Designing a minibinder against a DSBA-like thioredoxin domain

The surface covered by the binder ran from the target's loops, across a strand and a helix, to its C-terminal tail. The target was a DSBA-like thioredoxin domain-containing protein from Rhodospirillales, and the binder was an 86-residue chain with two helices. All structures and binding effects described here were computed, not measured.

Target sequence: MGTLTKELIYVGDPMCSWCYGFAAAKKKLEDQCAGRAVTTLVVGGLHIDWTAPQDAERKKFLDTHWREIGERSGQPFKFDILERDDFVYNTEAACRAVVTARELEGNAVALSFFTYTQSAFYAENRDVTEDDILIDLADEFGFDKTRFAPLFTSEEMMQKTIMDFQFARRLGVNGFPTIVVNDKNGYAYLTVGFQDYNILEPVVEAWLTGALPDRLAAEQQGAHPG

Starting binder: MPTLFERNKEDKAKYQELLANSQGWLAEARARRAELDDDDEEAKELDAKIARLEARIKKHKKTLKLLGKLIAIMDKGAGNPKAYHI

Here is the predicted structure of the unmutated complex.
């Protein structure tokens, strides 16, 4: 058995606007962790049971909200999709597409496909609630469409997606994005919600280098050395 | 599940206690050492103990300095309640 592995868990939803606002920081965290900690993707399921289009009040709220996030994060937004009277903001299918990507190629590829899906929705206003759009995105991204499409639409992937939602709840995650770190000291939240990378980087670096206290060793050092 | 901010604060308090204890033990060891000749067997054991305590104190001070800096940075970033949806 080797050394205990450090793990950084990203819990998010590809149609969560703050997750999209956090995309640059997420990428920087992935790069900082590369070769030093495992990065894990979990989809949380923001709006998995919505069945009705957005009314005028909701559309106005989303327009204002997305503009705020654009200003805060610098991420590009288009707003045409909010003008549709038939758009149902249900995030289950986009979550399941990301879970399918993870099943086929693992966490690193799934984290990248998550970002690609976010950009397709927010920057290009592609309707990622639609199965055909999600299959097109997977094909453009580089997945074999003949493998992706049957798996994406399978009962197996629906169940694995629900398992992600349940796991996020067991971690105590009720909002997105959330970052959880895991190592020999156990689980801890790095951030609950959006946070500037400048705030996160120093503590993540200390965690990666082993500079943060070993809590078991600290308990043992309470005794007189000699 | 704690936040890293909460853990860093808890760890800072623990290491402050560990540092104070080690400083006290070092003072005791130095006081006893000063009473002994260099060729005394107890003096040799105390010299080793003093060296270990000095190294421990240096490490604890380094850890406390780091924790103080990280806590200050995270205080600046604390709370953005409009950062997510439930």
């Amino acid at each position: 058995m080797g050394t205990l592995t450090k793990e950084l868990i990203y819990v998010g939803d590809p149609m969560c606007s703050w997750c999209y606002g956090f995309a640059a920081a997420k990428k920087k965290l992935e790069d900082q962790c590369a070769g030093r900690a495992v990065t894990t993707l979990v989809v949380g399921g923001l709006h998995i049971d919505w069945t009705a289009p957005q009314d005028a009040e909701r559309k106005k709220f989303l327009d204002t909200h997305w503009r705020e996030i654009g200003e805060r994060s610098g991420q590009p937004f288009k707003f045409d999709i909010l003008e549709r009277d038939d758009f149902v903001y249900n995030t289950e299918a986009a979550c399941r597409a990301v879970v399918t990507a993870r099943e086929l190629e693992g966490n690193a590829v799934a984290l990248s496909f998550f970002t690609y899906t976010q950009s397709a929705f927010y920057a290009e206003n592609r309707d990622v609630t639609e199965d055909d759009i999600l299959i097109d995105l997977a094909d453009e991204f580089g997945f074999d469409k003949t493998r992706f499409a049957p798996l994406f639409t399978s009962e197996e992937m629906m169940q694995k997606t629900i398992m992600d939602f349940q796991f996020a709840r067991r971690l105590g995650v009720n909002g997105f994005p959330t970052i959880v770190v895991n190592d020999k000291n156990g689980y801890a939240y790095l951030t609950v919600g959006f946070q500037d990378y400048n705030i996160l980087e120093p503590v993540v670096e200390a965690w990666l280098t082993g500079a943060l206290p070993d809590r078991l060793a600290a308990e043992q050092q309470g005794a007189h050395p000699g | 599940m704690p936040t890293l901010f909460e853990r860093n604060k808890e760890d800072k308090a623990k290491y402050q206690e560990l540092l104070a204890n080690s400083q006290g033990w070092l003072a005791e060891a130095r006081a006893r050492r000063a009473e002994l000749d260099d060729d005394d067997e107890e003096a040799k054991e105390l010299d080793a103990k003093i060296a270990r305590l000095e190294a421990r104190i240096k490490k604890h001070k380094k850890t406390l300095k780091l924790l103080g800096k990280l806590i200050a940075i995270m205080d600046k970033g604390a709370g953005n309640p409009k950062a997510y949806h439930i």

Each round edited the current lead, initially the starting binder, and was compared with it.

Round 1 introduced Leu4Met/Tyr84Gln, and predicted binding was stronger. In the binder's first helix, Met4 kept a backbone hydrogen bond to the target's Tyr189 and reached Leu190, Val203 and Trp207. In the binder's terminal loop, Tyr84 had lain against the target's Gly175, Phe176, Val192 and Gly193. Gln84 instead met Cys16 and Leu46, hydrogen-bonded to Ser17 and paired backbones with Phe176. Better nonpolar fit or the new hydrogen bonds could have explained the gain, and both edits entered the current lead.

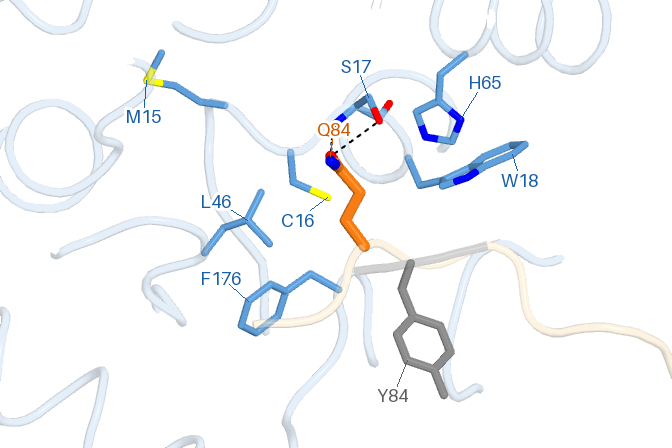
Tyr84Gln near the target's Cys16, Ser17, Leu46 and Phe176, with the old side chain gray, the new one orange and target residues blue. Dashes in these pictures mark polar contacts in a single prediction; some don't hold up in repeat predictions, and the text doesn't count them.

In round 2, Met4Val was predicted to impair binding. The backbone bond to the target's Tyr189 and the contact with Leu190 survived, but contacts with Val181, Val203 and Trp207 did not. Valine was probably too short for this hydrophobic patch, and Met4 stayed.

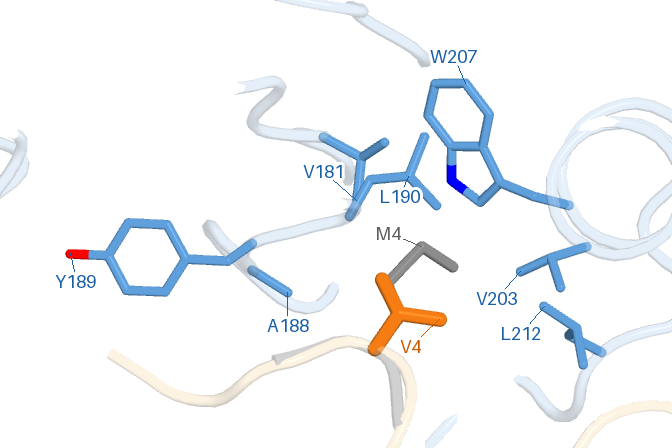
Met4Val with the target's Val181, Leu190, Val203 and Trp207.

Round 3 tried Asp11Ser/Lys49Asp, a predicted loss. The binder's Asp11 had touched the target's Pro213 and formed a salt bridge with Arg215, whereas serine made no lasting contact. In the second helix, Asp49 only grazed the target's Pro225, where lysine had rested. The lost charge pair was a plausible cause, though the edits were not separated. Neither was kept.

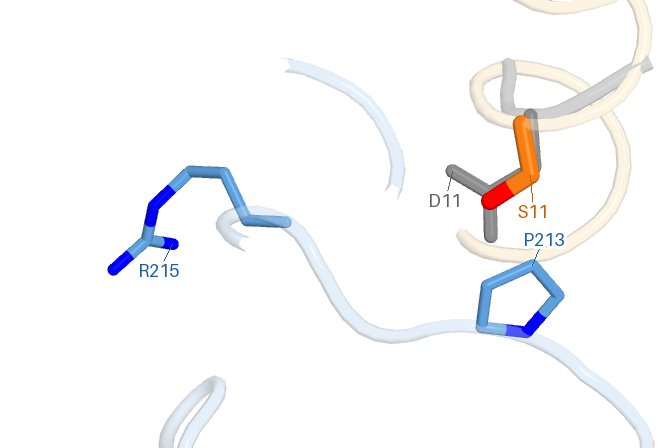
Asp11Ser with the target's Pro213 and Arg215.

With Glu10Leu/Leu18Glu in round 4, predicted binding was far weaker. Leucine could not replace the salt bridge from the binder's Glu10 to the target's Arg215. Further along the first helix, Glu18 put a charge against the target's Gly222, where leucine had brushed Ala218 and Gly222. Either change could have been costly, and both were dropped.

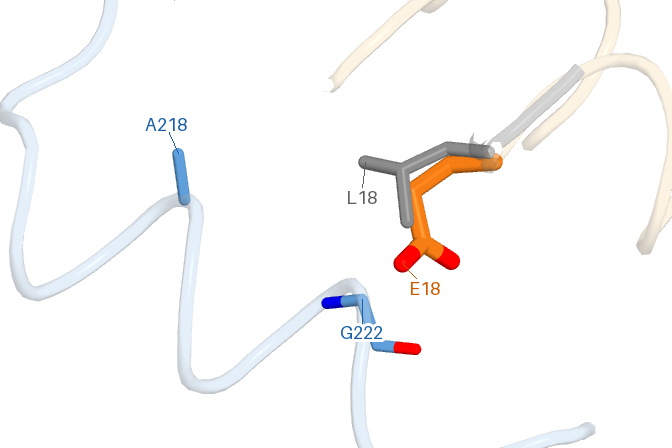
Leu18Glu with the target's Ala218 and Gly222.

Arg7His, in round 5, left predicted binding about the same. The binder's Arg7 had hydrogen-bonded to the target's backbone at Asn185 and Tyr187, but sat close to the similarly charged Arg215. Histidine gave up those bonds while touching Arg215 and bonding to it through the binder backbone. Relief of repulsion may have offset the loss. Arg7 stayed.

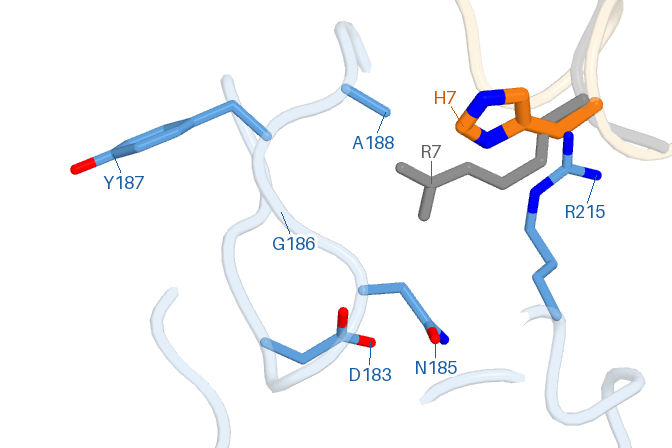
Arg7His with the target's Asn185, Tyr187 and Arg215.

Round 6 brought Lys82Tyr, which was predicted to be harmless. This binder loop position kept its contact with the target's Trp18 and its backbone bond to Phe194, trading a salt bridge with Glu68 for aromatic contact with Phe194. The exchange appeared even and was not adopted.

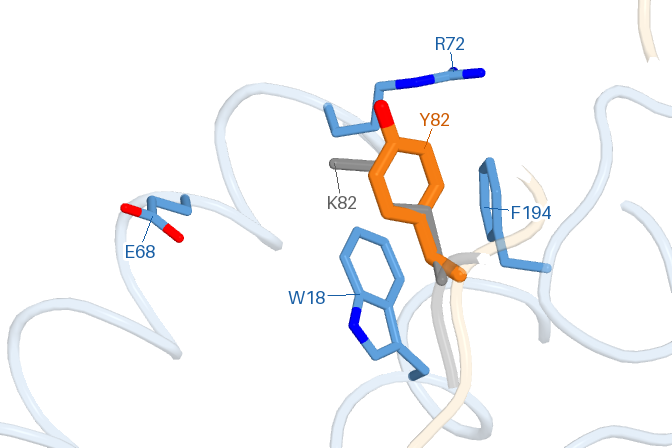
Lys82Tyr with the target's Trp18, Glu68 and Phe194.

In round 7, Leu53Ile made no clear difference to predicted binding. Leucine, in the binder's second helix, had touched the target's Pro225, and isoleucine lost that contact. This suggested that the contact contributed little. The current lead was unchanged.

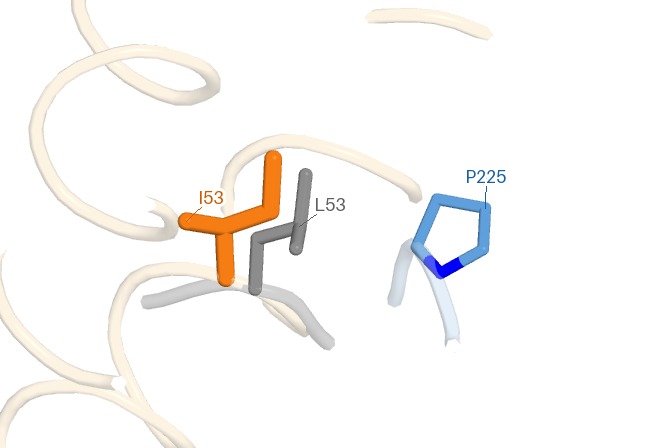
Leu53Ile with the target's Pro225.

Thr3Phe followed in round 8, and the design was predicted to bind far more weakly. Threonine, in the binder's opening loop, had rested against the target's Tyr189, and phenylalanine added Val192, which did not explain the loss. Elsewhere, the binder's Arg7 traded its bonds to the target backbone for a salt bridge with Asp183, and the binder's Asp11 left Pro213. The bulky ring may have shifted the first helix. Thr3 was retained.

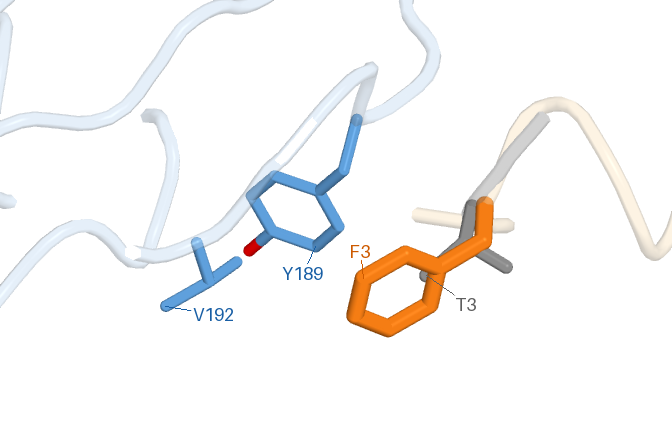
Thr3Phe with the target's Tyr189 and Val192.

Round 9 tested Ile73Ser, which was predicted to be harmful. Isoleucine, late in the binder's second helix, had fitted against Ile199 and Pro202 on a target helix. Small, polar serine hardly reached them, probably leaving that greasy surface poorly covered, and it was discarded.

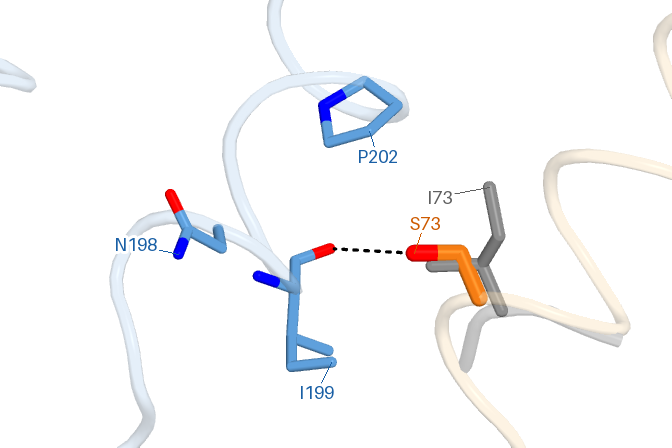
Ile73Ser with the target's Ile199 and Pro202.

In round 10, Leu18Phe was predicted to improve binding. Leucine had only skimmed the target's Ala218 and Gly222, while phenylalanine lay against both and against Gln221. The binder's Tyr15 and His60 also gained contacts with that glutamine. Alanine and glycine leave a shallow surface on a helix, which a broad, uncharged ring plausibly covered better. Phe18 joined the current lead.

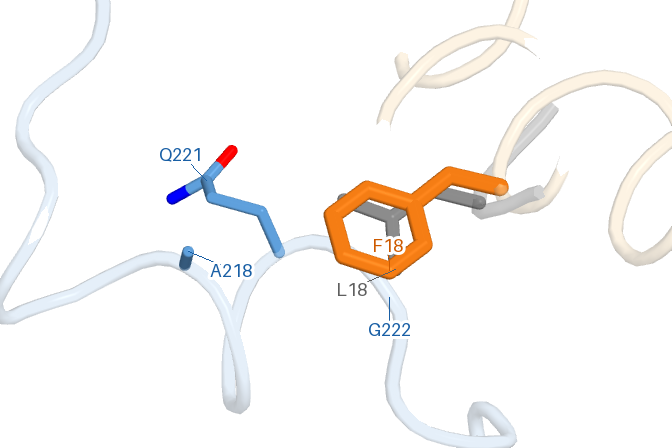
Leu18Phe with the target's Ala218, Gln221 and Gly222.

Asn8Leu gave a predicted gain in round 11. Asparagine, in the binder's first helix, had been at the fringe of the target's Leu212, and leucine only lightly touched Leu212 and Val203. Meanwhile the binder's Met4 lost contact with Val203 and Trp207. The contacts did not explain the gain, although leucine favors helices and may have suited the nonpolar surroundings. The edit was carried forward.

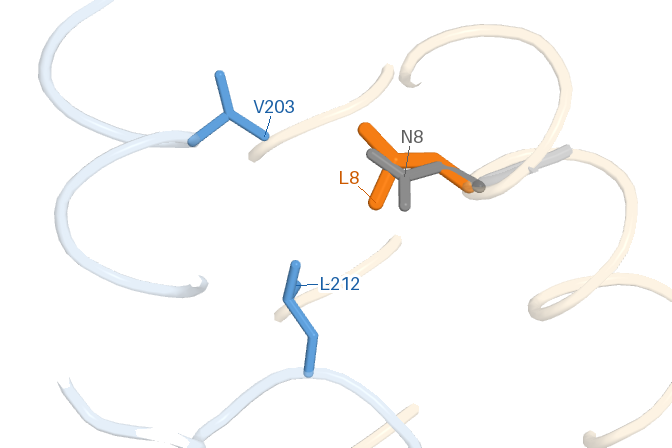
Asn8Leu with the target's Val203 and Leu212.

After Tyr15Phe in round 12, predicted binding was essentially unchanged. Both rings lay against the target's Pro213 and Gln221, so the hydroxyl on this first-helix residue seemed dispensable. Tyrosine remained.

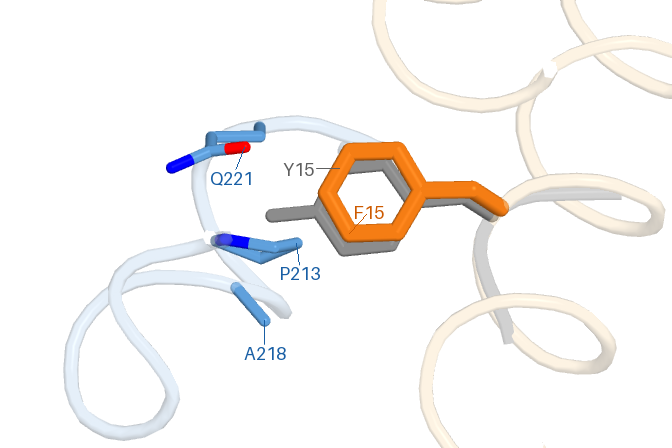
Tyr15Phe with the target's Pro213, Ala218 and Gln221.

Round 13 made the edit Pro81Ile, predicted to be neutral. Either residue, in the binder's terminal loop, touched the target's Gly193. A salt bridge from the binder's Lys82 to the target's Glu68 reappeared without evident benefit, and proline stayed.

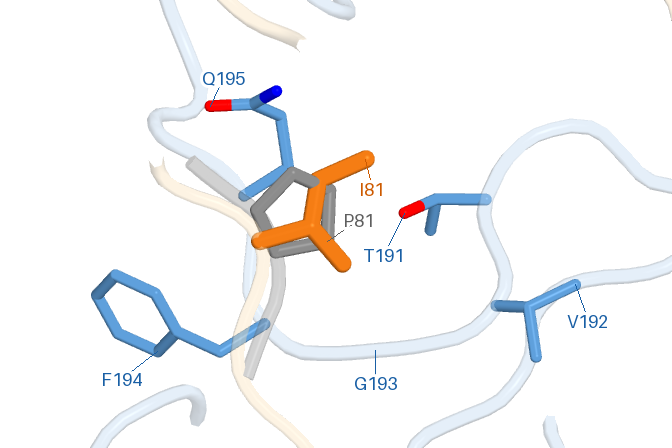
Pro81Ile with the target's Val192, Gly193 and Phe194.

Met1Ile, in round 14, was predicted to bind about as tightly as the current lead. At the binder's N-terminus, isoleucine lost the target's Val180 but kept Leu171, Tyr187, Ala188 and Tyr189. Either hydrophobic side chain apparently served, and methionine was kept.

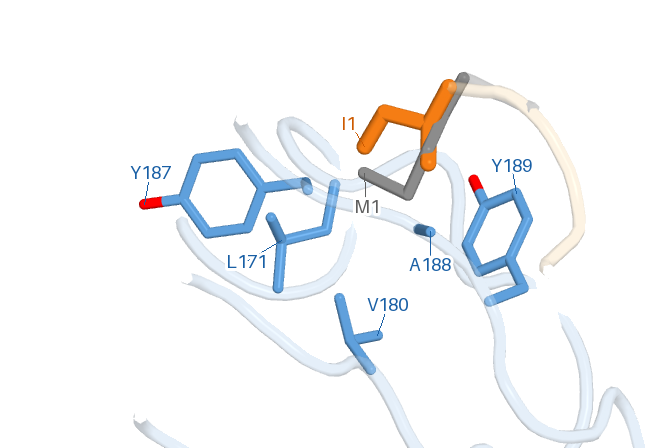
Met1Ile with the target's Leu171, Val180, Tyr187 and Tyr189.

In round 15, Arg56Leu had little predicted effect. Arginine, in the binder's second helix, had hydrogen-bonded to the target's backbone at Ala223, whereas leucine leaned on Pro225. The target's tail seemed to accept either, and the edit was not kept.

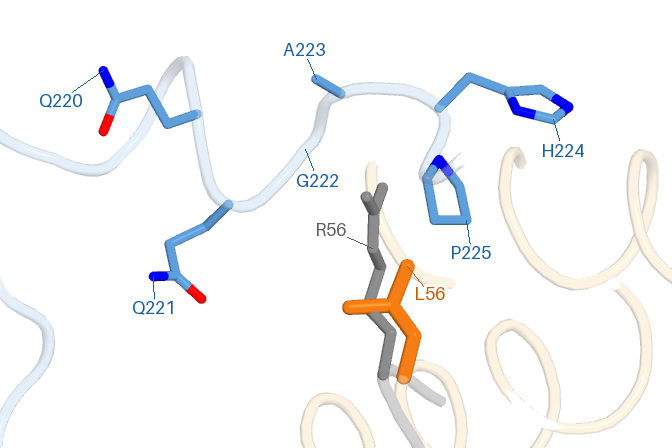
Arg56Leu with the target's Ala223 and Pro225.

The best design overall came from round 11 and carried Leu4Met/Asn8Leu/Leu18Phe/Tyr84Gln. Its predicted binding was far stronger than that of the starting binder, and its interface was modelled with confidence.

Final binder: MPTMFERLKEDKAKYQEFLANSQGWLAEARARRAELDDDDEEAKELDAKIARLEARIKKHKKTLKLLGKLIAIMDKGAGNPKAQHI

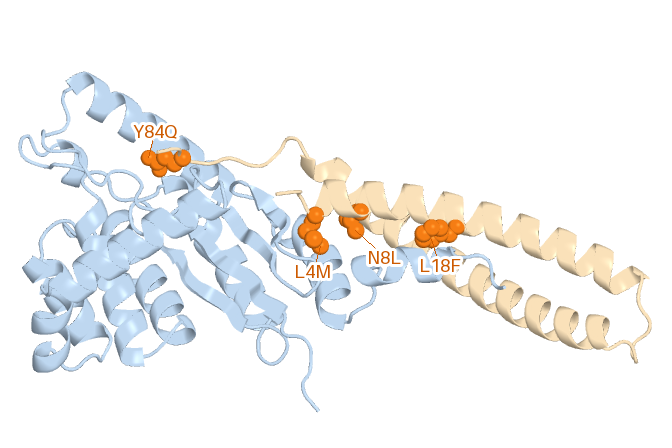
The final complex, with the target pale blue, the binder pale orange and side chains that differ from the start as orange spheres.

The predictions favored hydrophobic side chains along the target's strand and neighboring helix: methionine over valine at binder position 4, leucine at 8, and isoleucine at 73 against the target's Ile199 and Pro202. They also favored phenylalanine at binder position 18, over the target's Ala218, Gln221 and Gly222. Acidic residues at binder positions 10 and 11, facing the target's Arg215, and glutamine at 84, bonding to the target's Ser17, belonged to the favored pattern, though none was tested alone.

Binder positions 1, 7, 15, 53, 56, 81 and 82 each tolerated the one alternative tried. The predictions argued against a bulky ring at binder position 3, shorter side chains at 4 or 73, and edit pairs that removed a salt bridge to the target's Arg215.